Designing a nanobody against a bacterial OsmC family protein

Target, an OsmC family protein: MRTESEHLQSGNKIITDAPIDNEGKGEGFSPTDLVATSLANCMLTIMGIVARRHKVNIDGTRADVEKIMGTEPRRITEIQIEFYFPGNYDSKTKTILEKAALNCPVAKSLAESLQQSIGFNFSDQV

Starting nanobody, numbered sequentially along the chain: QVQLAESGGGLVQAGGSLRLSCAASGRTSSIVMMGWFRQAPGKERDFVAGIIWRAGDTYYADSVKGRFTITRDNYKNTLYLQMDSLKPEDTAVYYCKGRNRIPGSGKHYDVWGQGTLVTVSS

The two are predicted to dock like this:
Amino acid sequence: MRTESEHLQSGNKIITDAPIDNEGKGEGFSPTDLVATSLANCMLTIMGIVARRHKVNIDGTRADVEKIMGTEPRRITEIQIEFYFPGNYDSKTKTILEKAALNCPVAKSLAESLQQSIGFNFSDQV
Amino acid sequence: QVQLAESGGGLVQAGGSLRLSCAASGRTSSIVMMGWFRQAPGKERDFVAGIIWRAGDTYYADSVKGRFTITRDNYKNTLYLQMDSLKPEDTAVYYCKGRNRIPGSGKHYDVWGQGTLVTVSS
Repeated sequence: MRTESEHLQSGNKIITDAPIDNEGKGEGFSPTDLVATSLANCMLTIMGIVARRHKVNIDGTRADVEKIMGTEPRRITEIQIEFYFPGNYDSKTKTILEKAALNCPVAKSLAESLQQSIGFNFSDQV
Repeated sequence: QVQLAESGGGLVQAGGSLRLSCAASGRTSSIVMMGWFRQAPGKERDFVAGIIWRAGDTYYADSVKGRFTITRDNYKNTLYLQMDSLKPEDTAVYYCKGRNRIPGSGKHYDVWGQGTLVTVSS
């Protein structure tokens, strides 16, 4: 099953496909992949805004995102995100970034029963 | 849990090369980052190189940039350190470190190997 959505103002499109384990081809983002990715993207966006205000550079930060699916009902039970920052920052800056991410609008909008397991990895923690 | 075992240390002449290996076993799906550290006699353990396990992005200490290369084989769950243009000051015990996810949380735990000795003679 494939769907298409258009952002009318920009004309940008998002294509989805069902995952293989739910009658899809597995050839792109599923709707639940979009939910998990949206959480990571929201956190990155908020951290970027906060970093800019504090004159800190976090360009090149990466995120690994994994959803965990449950049954009865079929739902996302956990989203796991690992952020990898390219730099080393003082402890105050790390706290500011982490707090900003964990309080982003998407994080606050997801169901309380959905576990958000969010890891932050800075270069000095390798 | 994850266990790490280093190998490949030894004696080498200055200017020579050596390749270290670190085999990971156990719950290896929890690995998020791995790296190499070294400790010379009487000194603190220093960072050498690190890698994001899935993405492959690498980090190096300034003292080894251009001479050392960190790589991994996700299929074999093995971390490597290729050391070229070795100097006597590279003499140390080299440790493999893994940073691992604690299930159901955003928290991590670290695992260390036992170390492998590298001696660079002048």

All structures and effects described here are computed predictions, and real binding may differ.

Round 1. The edit G104->S changes a CDR3 glycine that only grazes target E78, Q115 and S117. The predicted effect is neutral, so the starting design remains the parent, the best design so far. Serine makes the same faint contacts, apparently adding little. Elsewhere, binder R99 gains a hydrogen bond to target Q125, while binder H108 stops resting against target E82.

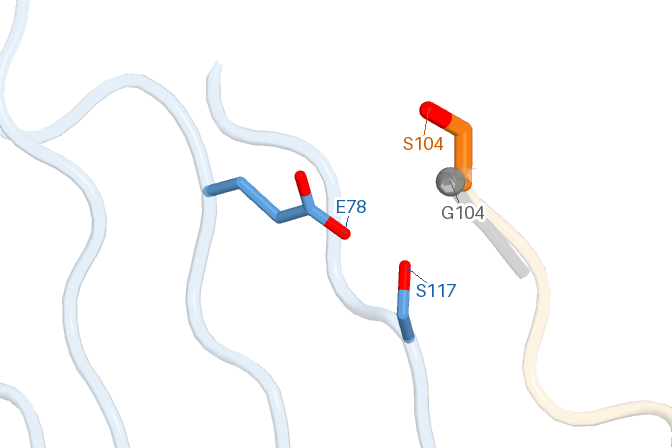
G104->S near target E78 and S117, with the old side chain gray, the new one orange and target residues blue. Dashes in these pictures mark polar contacts in a single prediction; the text goes by what most predictions agree on, which may be fewer bonds.

Round 2. D57->N removes the charge from a CDR2 aspartate that forms a salt bridge with target R62. The calculation has no real preference, and the parent stays. Asparagine hydrogen bonds to R62 instead, suggesting that a neutral polar partner can serve here.

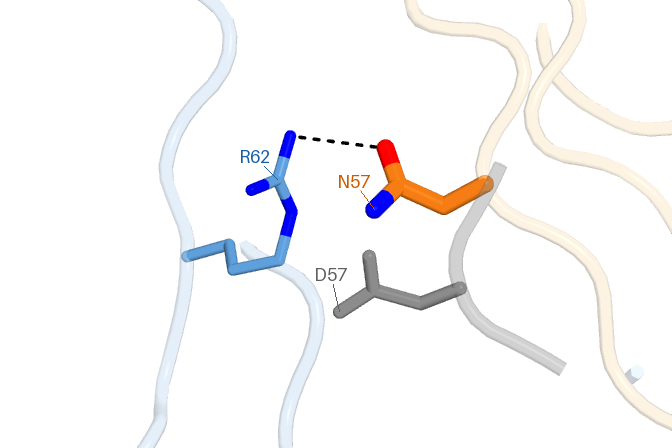
D57->N beside target R62.

Round 3. G106->V adds a branched side chain where CDR3 skims the target strand at S117, I118 and G119. The modelled interaction gets much weaker, and the edit is dropped. No reliable binding position emerges. Glycine may be needed to fit close to the strand or to let the loop bend.

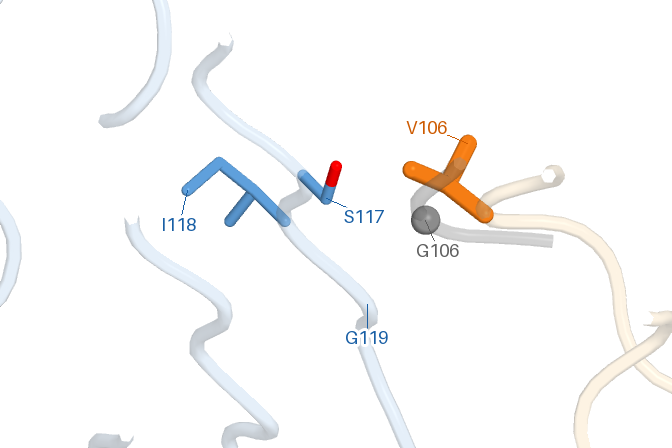
G106->V with target S117, I118 and G119.

Round 4. I51->F enlarges a CDR2 residue in marginal contact with target V126. The variant is about level with the parent by the score and is not kept. The ring finds no consistent partner, and binder F47 loses its contact with V126. Position 51 seems to contribute little to the interface.

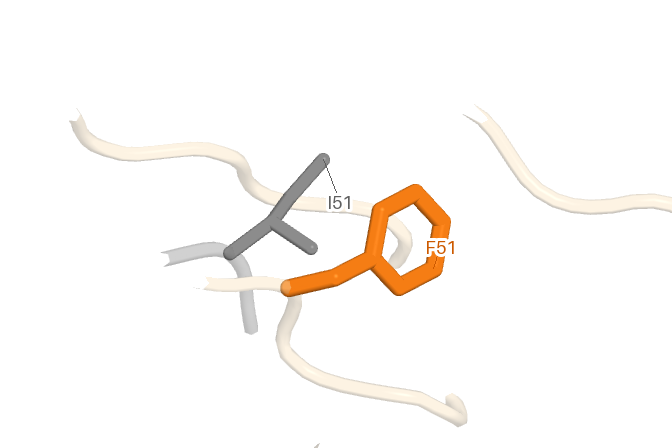
I51->F, with no target residue close enough to be drawn.

Round 5. The edits are V32->A + I52->V + G104->H. In the parent, V32 of CDR1 lies against target E82, I52 lies against target Y84, and G104 is just within reach of target E78. The predicted effect is positive, and this variant becomes the parent. A32 and V52 both meet the Y84 ring, while H104 leans on E78 and hydrogen bonds to it. Binder Y59 gains contact with target S123, and binder H108 bonds to target N121, although binder R101 trades its salt bridge with E82 for simple contact. Histidine reaching an acidic partner is a plausible benefit, but no single edit can be credited.

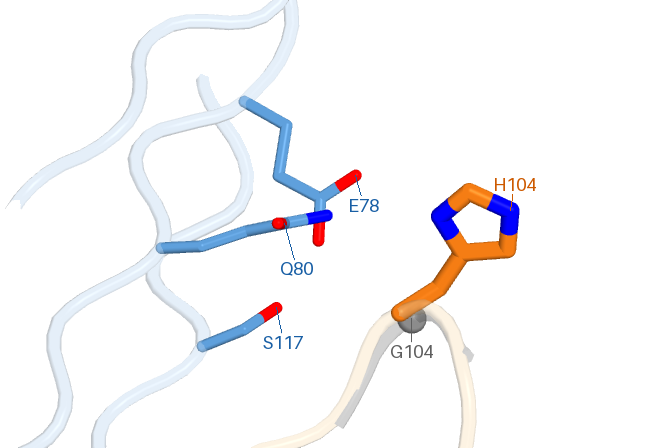
G104->H with target E78, Q80 and S117.

Round 6. S105->M + G106->R enlarges two CDR3 residues that lightly brush the target, the first at S117 and the second from S117 to G119. The calculation strongly disfavors the pair, and the parent stands. The nanobody cannot be placed with confidence. Losing G106 could be enough, as in round 3, so the effect of methionine is unknown.

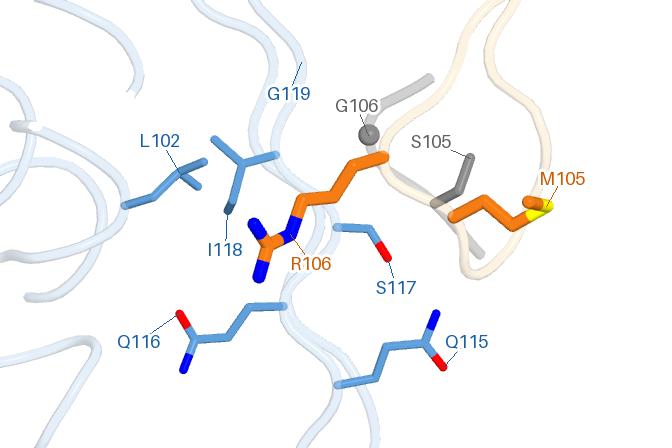
S105->M + G106->R near target Q115 through G119.

Round 7. G35->K + A55->V + G106->H alters one residue in each CDR. The originals make only slight contact, with target V126, R62 and the S117 to G119 stretch, respectively. This variant is far inferior by the score and is discarded. Its position on the target is uncertain. Replacing G106 is again a suspect, though either of the other enlargements may contribute.

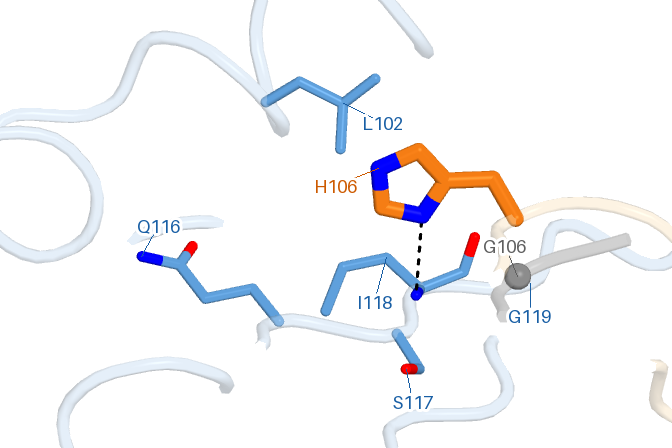
G106->H near target Q116 through G119.

Round 8. R99->Q shortens a CDR3 arginine that hydrogen bonds to the target's F120 backbone and to N121, and lies along Q125. The predicted effect is strongly negative, so arginine stays. The model finds no dependable arrangement for the complex. Glutamine is polar, but probably lacks the reach and the multiple hydrogen bond donors needed to link these partners.

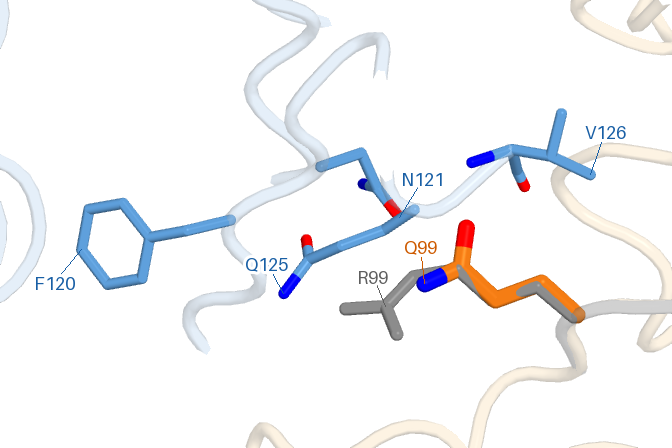
R99->Q laid onto the parent's pose, with target F120, N121, Q125 and V126.

Round 9. D57->Y + R99->Y + H108->T replaces three polar contacts. D57 pairs with target R62, R99 bonds to target F120 and N121, and H108 bonds to target E82 and N121 while resting on G119. The modelled interaction becomes far weaker, and none of the edits is kept. No trustworthy pose remains. Losing R99 may suffice to explain this, and the other two edits cannot be judged separately.

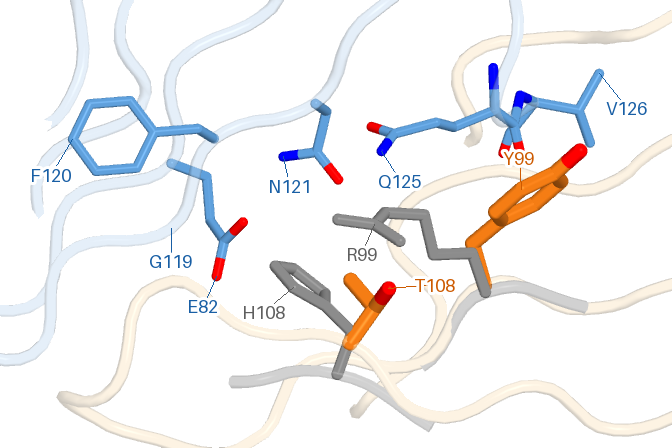
R99->Y + H108->T laid onto the parent's pose, with target E82, G119, F120, N121 and Q125.

Round 10. D57->K reverses the charge of the residue paired with target R62. Lysine is heavily disfavored by the calculation and is rejected. The binding position becomes uncertain. Since neutral asparagine is tolerated in round 2, the likely trouble is a longer, positive side chain facing a positive arginine, more than the missing salt bridge.

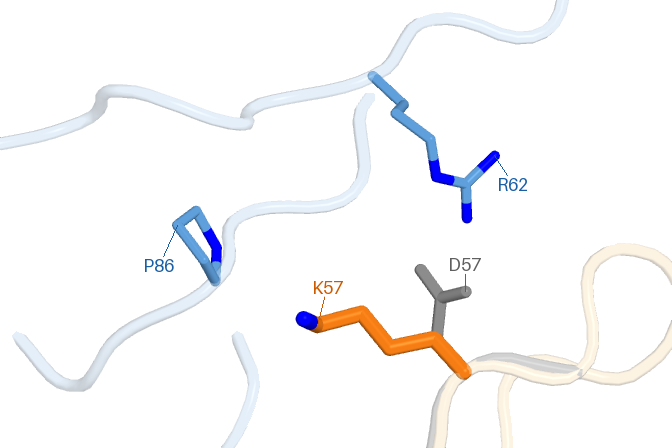
D57->K laid onto the parent's pose, with target R62 and P86.

Round 11. In V52->A + Y59->V + G106->V, the first two edits shrink CDR2 residues that touch target Y84 and S123, respectively, and the third replaces the glycine beside target S117 to G119. By the score the variant is much inferior, leaving the parent unchanged. The model cannot settle on a placement. G106->V does similar harm alone, so little is learned about the CDR2 edits.

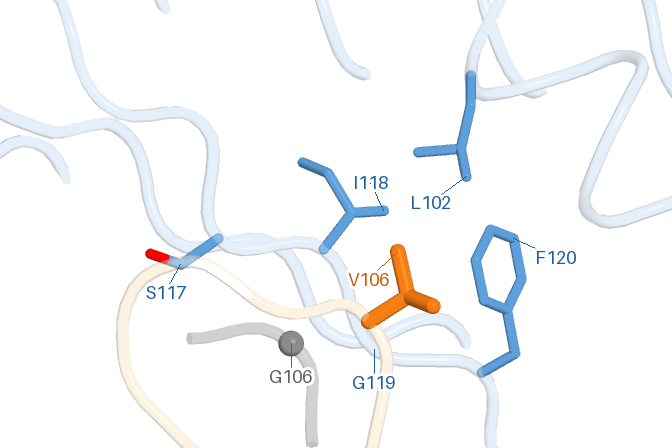
G106->V near target S117 through F120.

Round 12. A55->G + R101->K trims a CDR2 alanine at the fringe of target R62 and swaps a CDR3 arginine lying against target E82. The modelled interaction gets stronger, and both edits pass into the new parent. G55 remains at the fringe, and K101 still lies against E82, keeping a positive charge near the acid. These contacts do not explain the gain or show which edit supplies it.

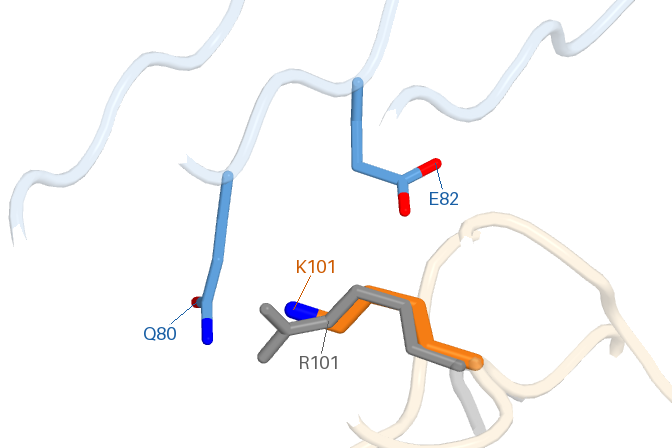
R101->K with target Q80 and E82.

Round 13. The edits are A32->M + Y59->F + R99->M. A32 touches target Y84. Y59 now hydrogen bonds to the target's F85 backbone and contacts P86, S123 and V126, while R99 holds its bonds to target F120 and N121. The predicted effect is sharply negative, and the parent is retained. No convincing complex forms in the model. Methionine cannot reproduce arginine's hydrogen bonds, a likely cause, though the lost tyrosine hydroxyl and added bulk at 32 are not tested alone.

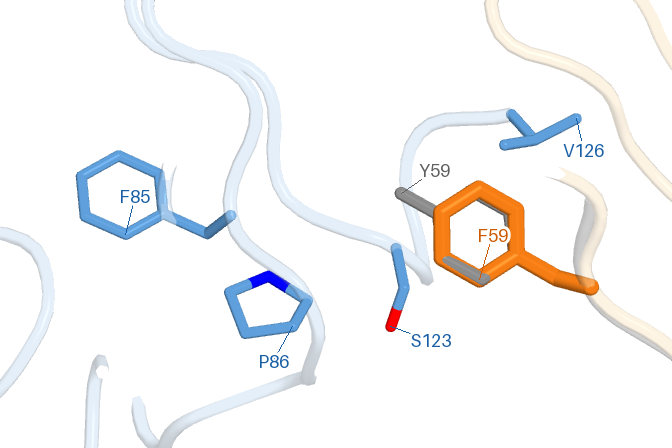
Y59->F laid onto the parent's pose, with target F85, P86, S123 and V126.

Round 14. R99->H puts a short polar ring in place of the arginine that links target F120, N121 and Q125. The calculation disfavors it, and R99 stays. Histidine keeps the hydrogen bond to N121 and the contact with Q125, but loses the bond to the F120 backbone. That partial substitution may explain why the loss is milder than with glutamine.

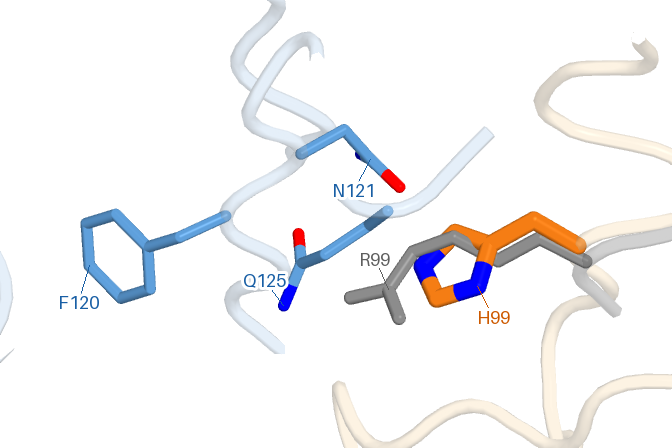
R99->H with target F120, N121 and Q125.

Round 15. G106->W places the largest side chain where glycine skirts target S117, I118 and G119. The modelled interaction weakens greatly, and the edit is set aside. Despite its size, tryptophan makes only glancing contact with I118 and G119. As with valine, the side chain probably disturbs the loop's fit and offers little in return.

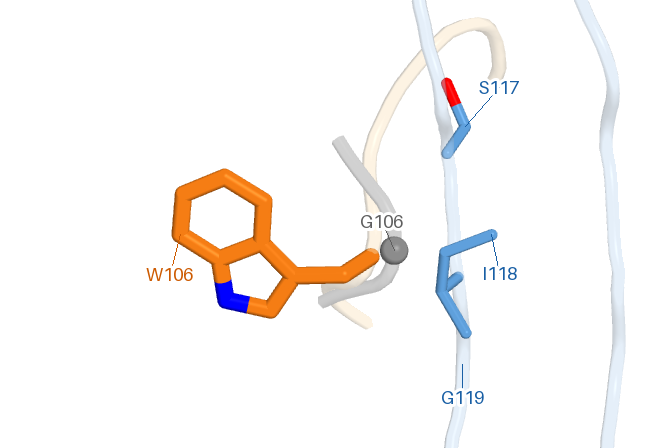
G106->W with target S117, I118 and G119.

Round 16. Y59->W enlarges the CDR2 ring that bonds to the target's F85 backbone and touches P86, S123 and V126. The variant is superior by the score and becomes the parent. Tryptophan gives up F85 and P86, but hydrogen bonds to the S123 backbone and stays against S123 and V126. Binder M33 also gains contact with target Q125. A broad ring with its own hydrogen bond donor seems to suit this end of the target chain.

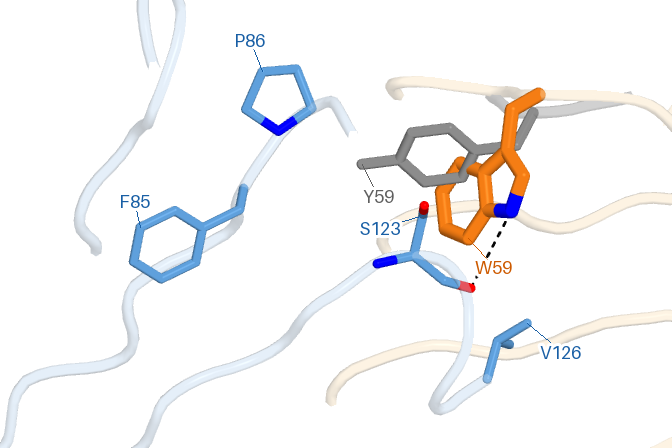
Y59->W with target F85, P86, S123 and V126.

Round 17. R99->P replaces the arginine that now hydrogen bonds to target Q125 as well as N121 and the F120 backbone. The calculation comes down hard against proline, and the parent stays. The nanobody has no well-defined position. Proline donates no hydrogen bonds and restricts the backbone, so it probably removes the network and may also distort CDR3.

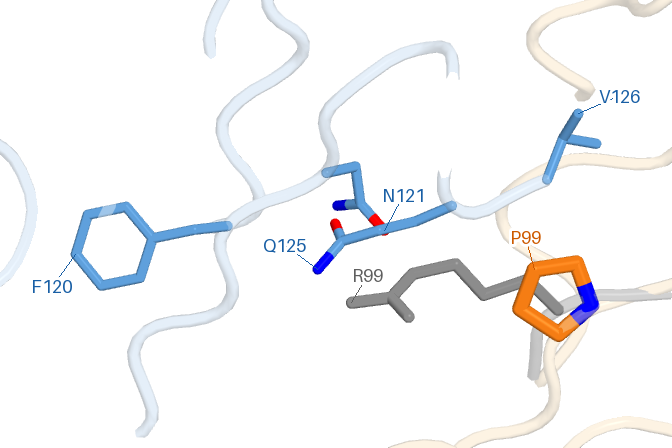
R99->P laid onto the parent's pose, with target F120, N121, Q125 and V126.

The best design comes from round 16 and carries V32->A + I52->V + A55->G + Y59->W + R101->K + G104->H. It is far superior to the start by the score, and its interface is predicted with confidence.

Final nanobody: QVQLAESGGGLVQAGGSLRLSCAASGRTSSIAMMGWFRQAPGKERDFVAGIVWRGGDTWYADSVKGRFTITRDNYKNTLYLQMDSLKPEDTAVYYCKGRNKIPHSGKHYDVWGQGTLVTVSS

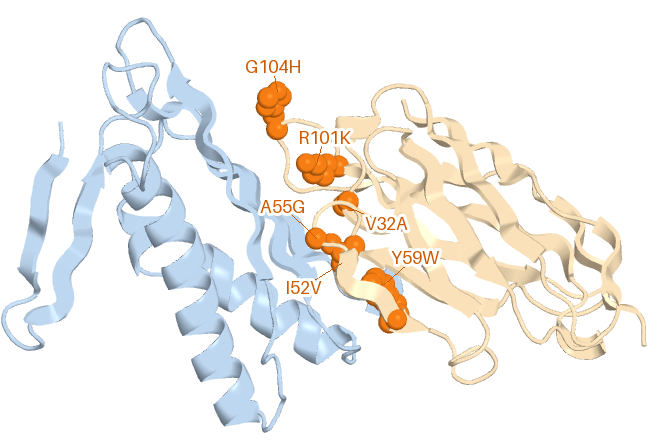
The whole final complex, with the target pale blue, the binder pale orange and side chains that differ from the start as orange spheres.

For this target, the predictions favor a long hydrogen bond donor, arginine, at binder position 99 to link target F120, N121 and Q125, and glycine at 106 beside the S117 to G119 strand. They favor tryptophan over tyrosine at 59, against target S123 and V126. Binder M33, F37, F47 and K97 also surround V126, and binder H108 bonds to target E82 and N121, though none of these is tested alone.

Opposite target R62, binder position 57 accepts aspartate or asparagine. The favored combinations also place small nonpolar residues at 32 and 52 against target Y84, lysine at 101 against target E82, histidine at 104 against target E78, and glycine at 55, with their individual shares unresolved. The predictions argue against replacing R99, adding a side chain at 106, or facing target R62 with a positive charge.